The target is a DUF4192 family protein from Schumannella.

Target sequence: MTIPDHDQTVMTPLDSDALVLRRAEELIGAPVRDQLWLLLLDRADVQLPVLLPIDDLPERPDALAREGIGDVLRLLRAETDARAVVAVFERPGAHALPPRDRDWVRLLSEVAPLSDVRLRACLLAGERGVRWIAPDDWA

The starting design is an 89-residue minibinder: DDEEEEEEALEELEEYFEENKEELEKLLKNSFKVYKKDNKVVIHIDLGDLIEGDDIREEVMFKAFEKLDKKMKKLIVKLFLVLIKFLKR

Predicted structure:
Amino acid sequence: MTIPDHDQTVMTPLDSDALVLRRAEELIGAPVRDQLWLLLLDRADVQLPVLLPIDDLPERPDALAREGIGDVLRLLRAETDARAVVAVFERPGAHALPPRDRDWVRLLSEVAPLSDVRLRACLLAGERGVRWIAPDDWA
Amino acid sequence: DDEEEEEEALEELEEYFEENKEELEKLLKNSFKVYKKDNKVVIHIDLGDLIEGDDIREEVMFKAFEKLDKKMKKLIVKLFLVLIKFLKR
């Protein structure tokens, strides 16, 4: 277990896939509840000191959820240094991406670029740790 | 830098919050929680039903909001304003 230095870890650019995975593992630890985490990165891929866990996502994203996510991303881009996002689906016990999350990954992949926010990664924090959500998992 | 303009905007947001405190506290409690954990600000967004939580925890959340820096308060109020259109539907 690595206990990060307060300032040094926050200022480290997440400029490799290994660093992105490690940061998500440090954030989540062992999954304990269903949440979608949005990790915000600036233009240098340095994580912002704001965490956005979102509970109780609808089973299927609808037009209201799509609009709401887009408005949040645009606000974050306008009011903070956020320029990219890493989405982490915390799902205790999951061995694979649950079917409902496929629709949410698709929504994020469409909405983030329309909001001028780069979707850096989608990750699943499940039974065997944090891993990438590959396009084959949701296409 | 626009520090003077930012301070005036934050004062307007803080005044709006104080003038609407009871209504905003109710809506914030229904929609998301704001607190600090491990030197990070957590803005917990609950899209489902209101979390019928510990009243002590909710009081601590609002005290943590009051101690946030001005830029973070501005962000949280603006996030709230963006989200209220979804809560009224």
């Amino acid at each position: 277990m690595t206990i990060p230095d307060h300032d040094q870890t926050v200022m480290t650019p997440l400029d490799s896939d290994a660093l992105v995975l490690r940061r998500a593992e440090e954030l989540i630890g062992a999954p304990v509840r269903d949440q979608l985490w949005l990790l915000l990165l600036d233009r240098a891929d340095v994580q912002l000191p704001v965490l956005l866990p979102i509970d109780d996502l609808p089973e299927r994203p609808d037009a209201l959820a799509r609009e709401g996510i887009g408005d949040v991303l645009r606000l974050l881009r306008a009011e903070t240094d956020a320029r990219a996002v890493v989405a982490v689906f915390e799902r205790p016990g999951a061995h694979a991406l649950p079917p409902r999350d496929r629709d949410w990954v698709r929504l994020l992949s469409e909405v983030a670029p329309l909001s001028d926010v780069r979707l850096r990664a989608c990750l699943l924090a499940g039974e065997r740790g944090v891993r990438w959500i590959a396009p084959d998992d949701w296409a | 830098d626009d520090e003077e303009e930012e301070e005036e905007a934050l004062e307007e947001l803080e005044e709006y919050f104080e003038e609407n405190k009871e209504e905003l506290e109710k809506l914030l409690k229904n929609s998301f929680k704001v607190y600090k954990k491990d030197n990070k600000v957590v803005i917990h967004i609950d899209l489902g039903d209101l979390i019928e939580g510990d009243d002590i925890r909710e009081e601590v959340m609002f005290k943590a909001f009051e101690k946030l820096d001005k830029k973070m308060k501005k962000l949280i109020v603006k996030l709230f304003l963006v989200l209220i259109k979804f809560l009224k539907r």

The target site includes a largely hydrophobic strand, V50 to D55, its flanking loops, and a helical surface from L64 to E79 that mixes nonpolar and acidic residues. All structures and outcomes here are computed, and none has been confirmed by experiment. Each mutant is made from the incumbent, the best design so far, and its substitutions carry forward only if it takes that place.

## Mutant 1

The takeaway for I to N at position 45 with L to F at 79 is that predicted binding deteriorates. The first makes the binder's second strand more polar, and the second enlarges a side chain in its fourth helix. Neither design docks reliably, so contacts cannot explain the difference. The starting design remains the incumbent.

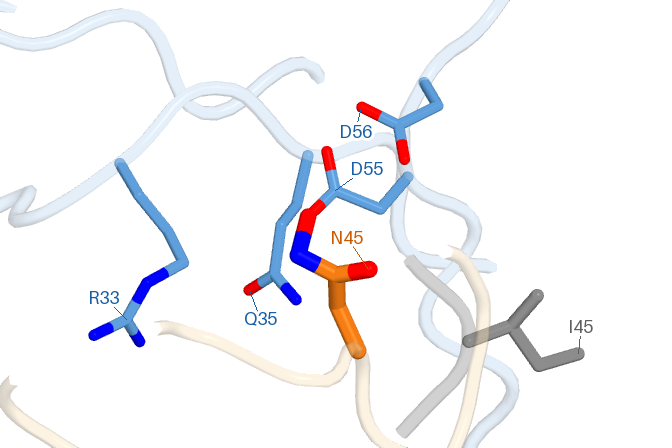
I to N at position 45, with the old binder overlaid on the new pose, shows the old side chain in gray, the new in orange, and target R33, Q35, D55 and D56 in blue. Each close-up shows one of several predicted models, with close polar atoms joined by dashes; only those that persist from model to model count as bonds in the text.

## Mutant 2

Under D to N at position 46, G to A at 48, V to I at 82 and F to M at 86, the modelled interface becomes much stronger. A well-defined pose emerges. Binder N46 rests on target D55 and hydrogen-bonds to D56, which binder A48 also touches. In the fourth helix, I82 lies against target G68, D71, V72 and L75, and M86 against target A65, G68 and I69.

Removing a negative charge beside target aspartates plausibly relieves repulsion, while the nonpolar replacements may fit the target helix better, but their contributions cannot be separated. This mutant becomes the incumbent.

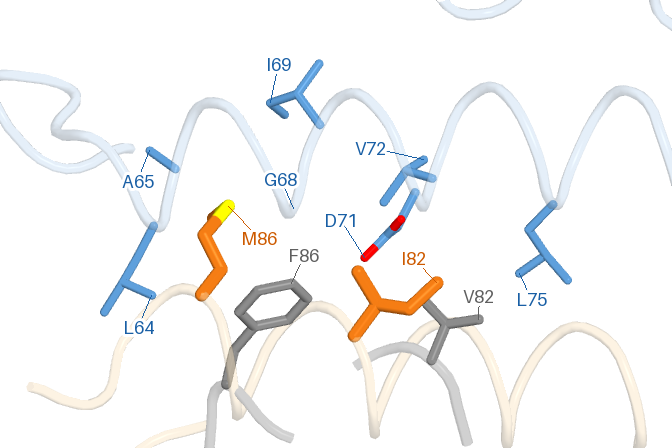
F to M at position 86 and V to I at 82, with target A65, G68, I69, D71, V72 and L75.

## Mutant 3

Given F to Y at position 80, predicted binding rises. Neither ring at this fourth-helix position keeps a contact with the target, so the benefit of the added hydroxyl may be indirect. Y80 is carried forward.

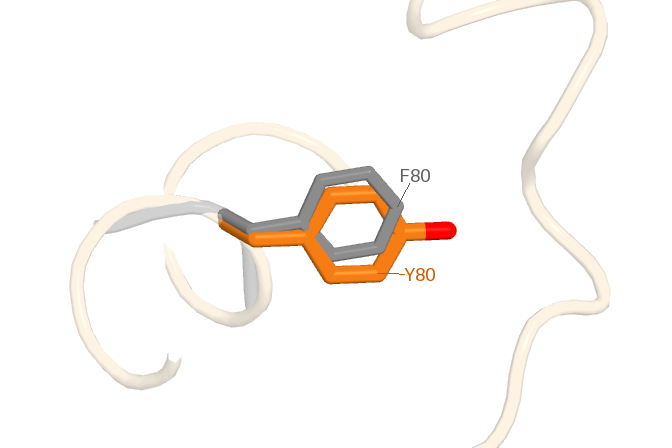
F to Y at position 80, with no target residue close enough to draw.

## Mutant 4

For K to R at position 67 with L to F at 83, computed binding improves greatly. Binder L83 only grazes target V72, whereas F83 presses against it, suggesting that the larger ring fills hydrophobic space. Loop position 67 gives up a marginal contact with target M1.

Elsewhere, binder E6 gains contact with target T80 and a hydrogen bond to the D81 backbone, and binder E3 approaches the like-charged target D42. Binder K36, V41 and I45 lose packing against target M1, P4 and I54, respectively. Neither substitution can take sole credit, and both enter the incumbent.

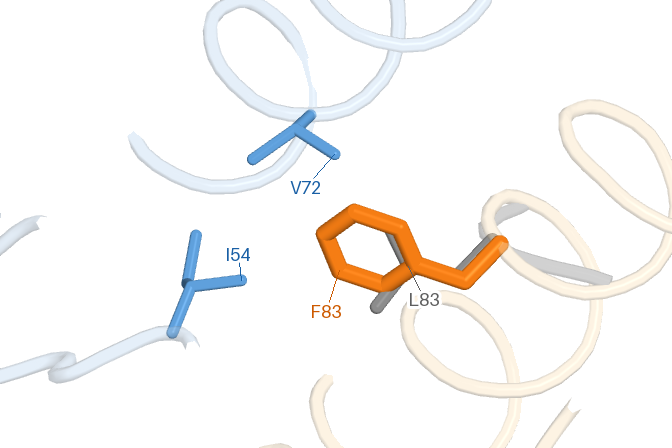
L to F at position 83, with target I54 and V72.

## Mutant 5

Under E to D at position 6 and K to Y at 74, the predicted interface becomes much weaker. The shorter D6, in the first helix, no longer reaches target T80 and D81. Binder Y74 still touches target E79 but cannot form lysine's salt bridge. Either loss could matter, and neither substitution is kept.

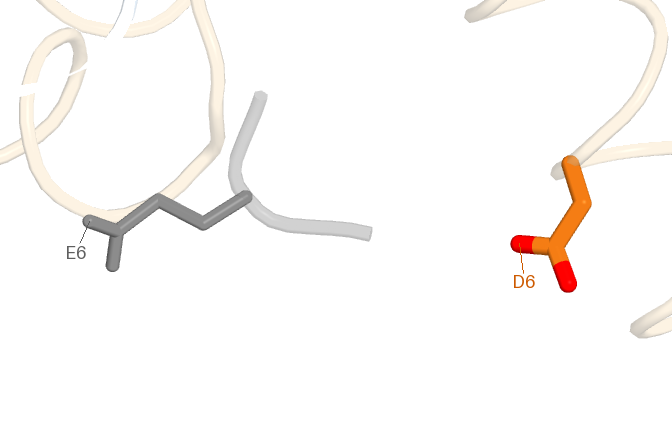
E to D at position 6, old binder overlaid on the new pose, with no target residue nearby.

## Mutant 6

Given E to L at position 6, R to K at 67, I to P at 82 and M to F at 86, expected binding drops sharply. No reliable pose remains. Proline may distort the fourth helix where I82 meets the target, and leucine lacks the hydrogen-bonding side chain of binder E6, but the cause is not isolated.

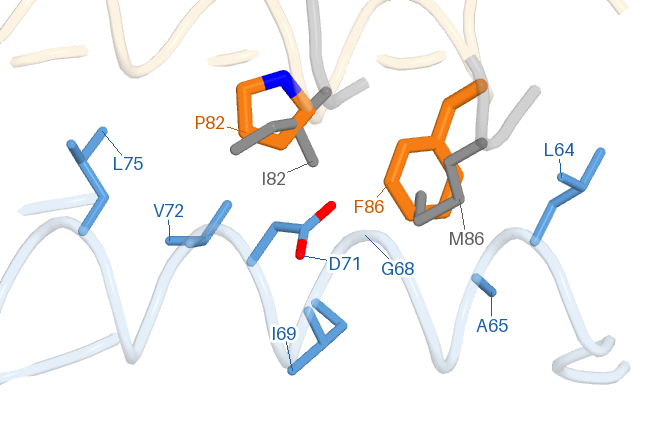
I to P at position 82 and M to F at 86, with target A65, G68, D71, V72 and L75.

## Mutant 7

The takeaway for R to L at position 89 is that predicted binding deteriorates severely. The binder's terminal residue loses its salt bridge to target D62, and the distant binder E6 also disengages. New contacts, including binder K88 against target L64, do not compensate, suggesting that the positive charge helps anchor this end.

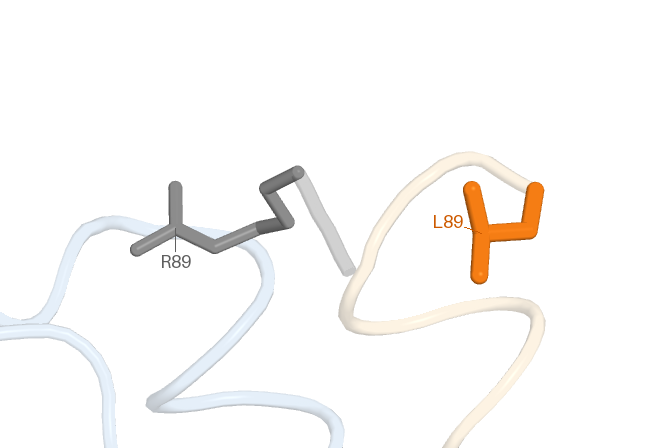
R to L at position 89, old binder overlaid on the new pose, with no target residue nearby.

## Mutant 8

Under I to V at position 43, K to L at 74, L to K at 79 and I to V at 82, the computed interface becomes far weaker. Docking is now uncertain. In the incumbent, L79 sits among target L52, V72 and L75, where burying lysine is probably costly. The other substitutions shorten hydrophobic side chains at the interface and remove the charge paired with target E79.

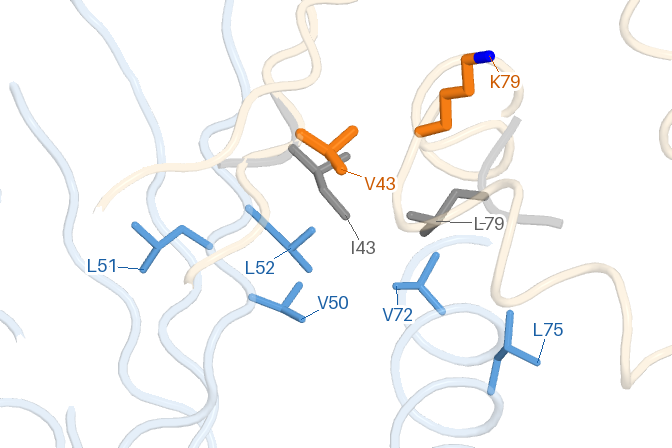
I to V at position 43 and L to K at 79, with target V50, L51, L52, V72 and L75.

## Mutant 9

Given E to S at position 7, V to I at 41, L to R at 79 and L to Y at 87, predicted binding drops steeply. The binder has no dependable placement. Charge at hydrophobic position 79 is again a suspect, although the incumbent's E7, V41 and L87 also engage the target, at P49, the strand backbone and P58, respectively.

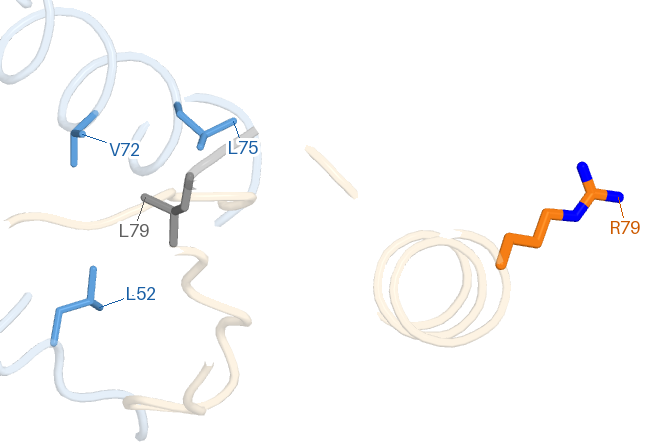
L to R at position 79, overlaid on the incumbent's pose, with target L52, V72 and L75.

## Mutant 10

For E to R at position 4, modelled binding deteriorates greatly. A faint contact with target H6 disappears, and binder E6 leaves target T80 and D81. Reversing the charge may displace the first helix, since the local contact seems too slight to explain the loss.

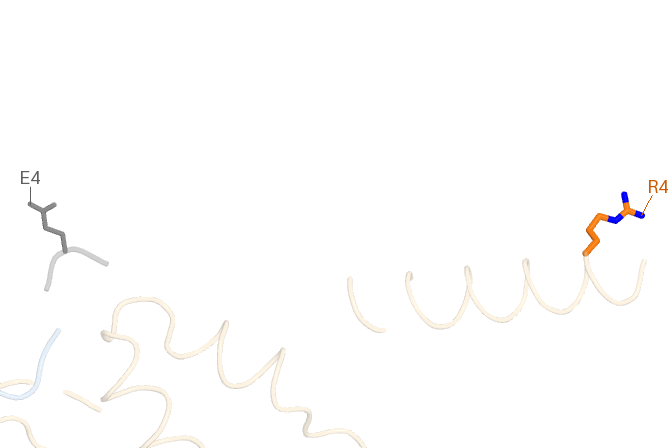
E to R at position 4, old binder overlaid on the new pose, with no target residue nearby.

## Mutant 11

Under E to K at position 4, L to F at 10, L to Y at 75 and K to T at 85, the predicted interface becomes much weaker. The aromatic replacements keep their predecessors' partners, and binder Y75 adds target L76. However, T85 forfeits the salt bridge to target E67, K4 misses target H6, and binder K74 stops packing against target E79. Altered charge may outweigh the extra packing.

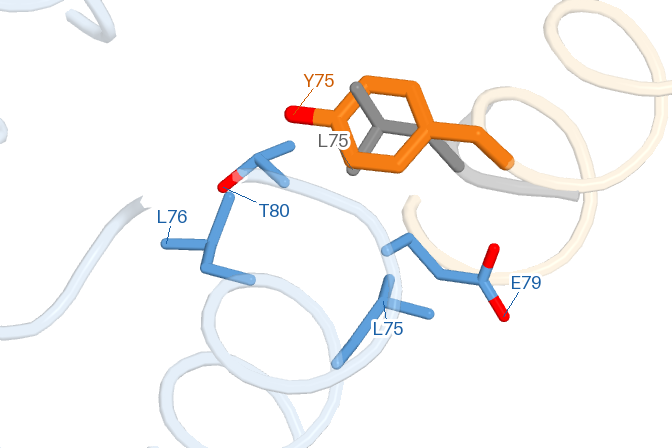
L to Y at position 75, with target L75, L76, E79 and T80.

## Mutant 12

Given K to I at position 40 and M to L at 86, computed binding falls sharply. On the second strand, I40 exchanges target Q47 for V50, while binder L86 reaches beyond target A65 to P58, G68 and I69. Binder E6 loses its hold, however, so broader hydrophobic contact need not mean a better design.

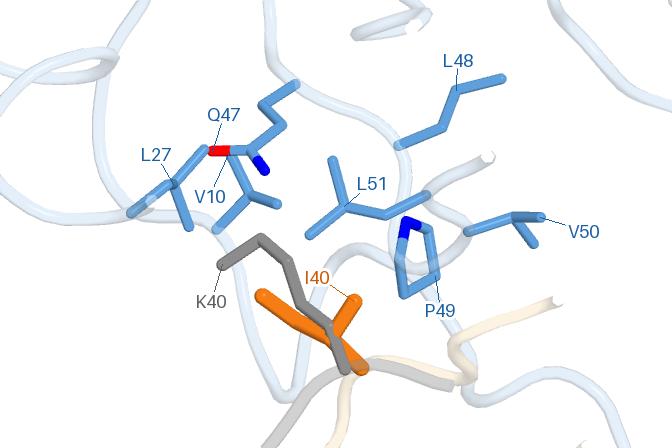
K to I at position 40, with target Q47, P49, V50 and L51.

## Mutant 13

The takeaway for M to L at position 86 alone is that predicted binding deteriorates greatly. This substitution could therefore account for the preceding result. L86 keeps target A65 and adds G68, yet binder E6 again detaches. Flexible, unbranched methionine may settle against these small target residues without shifting the binder.

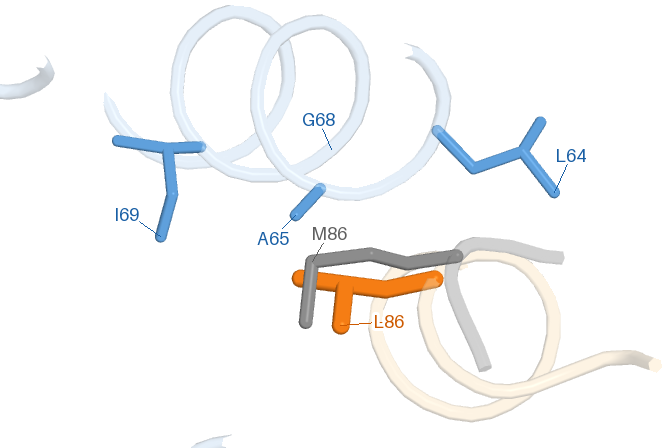
M to L at position 86, with target L64, A65, G68 and I69.

## Mutant 14

Under E to Q at position 4 and E to V at 7, the modelled interface becomes far weaker. These positions lose touch with target H6 and P49, respectively, and binder E6 lets go as well. The first helix's glutamates may help set its position.

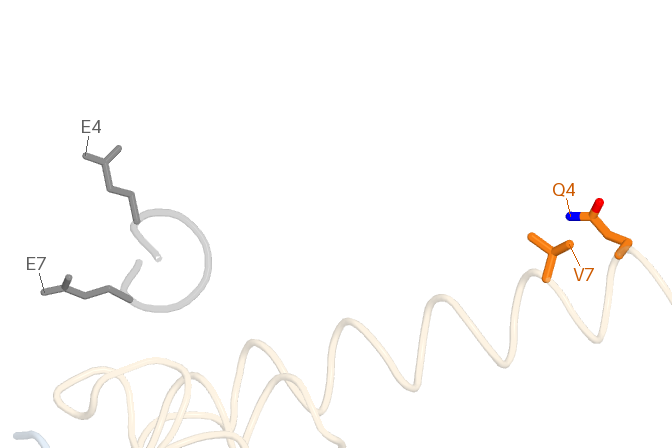
E to V at position 7 and E to Q at 4, old binder overlaid on the new pose, with no target residue nearby.

## Mutant 15

Given V to W at position 42, expected binding drops steeply. Binder V42 nestles against target L51 and P53, amid the backbone pairing between the chains. With tryptophan no credible pose is found, probably because its bulk holds the strands apart.

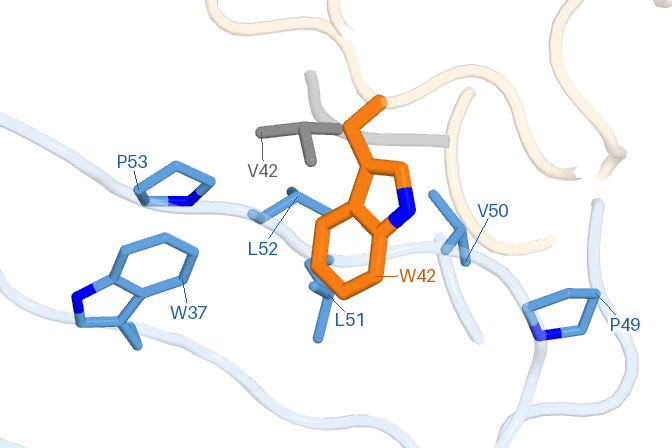
V to W at position 42, overlaid on the incumbent's pose, with target W37, L51 and P53.

## Mutant 16

For V to I at position 42, H to Y at 44, A to H at 48 and I to M at 82, predicted binding deteriorates severely. The complex is no longer well defined. Larger residues may crowd target L51 to D56, or disturb the hydrogen bonds from binder H44 to target Q35 and D55. Changing I82's fit against the target helix could also contribute.

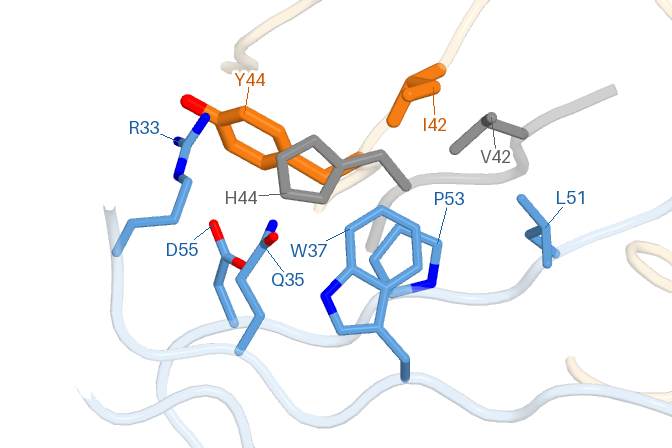
H to Y at position 44 and V to I at 42, overlaid on the incumbent's pose, with target Q35, L51, P53 and D55.

## Mutant 17

Under E to F at position 6, the computed interface becomes much weaker. Phenylalanine retains neither the packing against target T80 and D81 nor the hydrogen bond to the D81 backbone. Consistent with the aspartate and leucine mutants, this position seems to need both reach and polarity, despite the target's nearby negative charge.

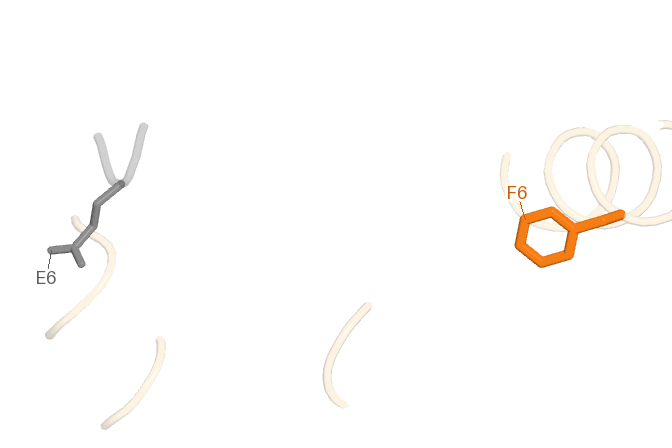
E to F at position 6, old binder overlaid on the new pose, with no target residue nearby.

## Mutant 18

Given L to V at position 10, K to I at 40, H to Y at 44 and E to K at 59, predicted binding falls sharply. The shorter binder V10 loses target P49 and V50, and Y44 keeps its hydrogen bond to target D55 but not to Q35. Binder I40 again trades target Q47 for V50, position 59 stays off the interface, and binder E6 disengages. Several of these losses may contribute.

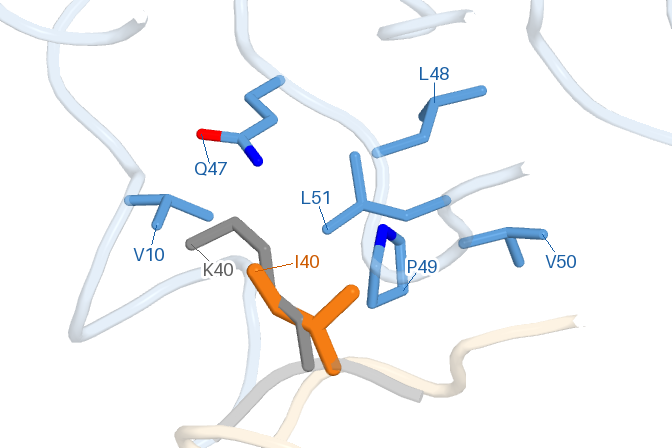
K to I at position 40, with target Q47, L48, P49, V50 and L51.

## Mutant 19

The takeaway for I to V at position 45 is that modelled binding deteriorates greatly. Backbone hydrogen bonds to target P53 and D55 survive, so local contacts do not explain the result. Removing a methyl group may alter how the binder sits: its E6 detaches while its I43 and F83 gain target L52 and I54.

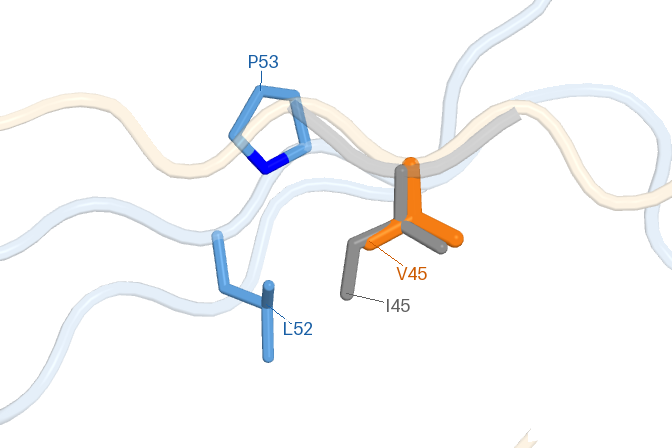
I to V at position 45, with target L52 and P53.

## What the predictions favor

The best design overall is mutant 4, predicted to bind far better than the start. It carries the substituted residues N46, A48, R67, Y80, I82, F83 and M86.

Final sequence: DDEEEEEEALEELEEYFEENKEELEKLLKNSFKVYKKDNKVVIHINLADLIEGDDIREEVMFKAFERLDKKMKKLIVKLYLIFIKMLKR

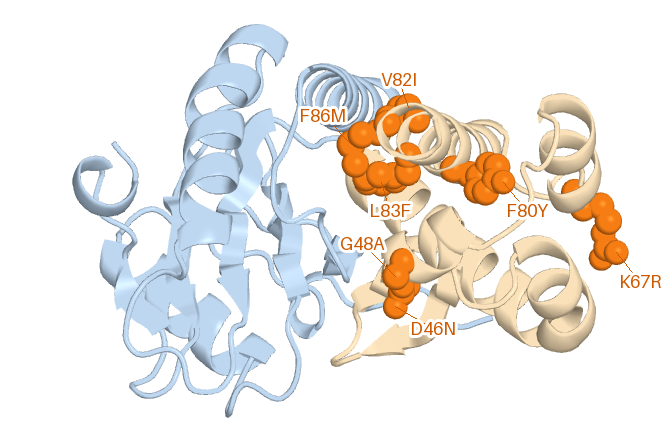
The final complex, with the target pale blue, the binder pale orange, and side chains that differ from the start as orange spheres.

The predictions favor a binder strand whose backbone, through V41, I43, I45 and the adjoining L47, pairs with target P49 to D55. Along it they prefer compact V42, hydrogen-bonding H44 and isoleucine at 45, with neutral N46 and small A48 beside the target's aspartates.

Against the target helix, they favor hydrophobic binder residues L79, I82 and F83 and a flexible M86, bordered by positive K74, K85 and R89 opposite target E79, E67 and D62. On the binder's first helix, E6 reaches target T80 and D81, while E7 and L10 cover target P49. Away from the interface, tyrosine is preferred to phenylalanine at binder position 80.

Single substitutions in the binder argue against great bulk at 42, valine at 45, leucine at 86 or 89, arginine at 4 and phenylalanine at 6. Combined substitutions suggest, less directly, avoiding positive charge at 79, proline at 82 and loss of the bordering lysines.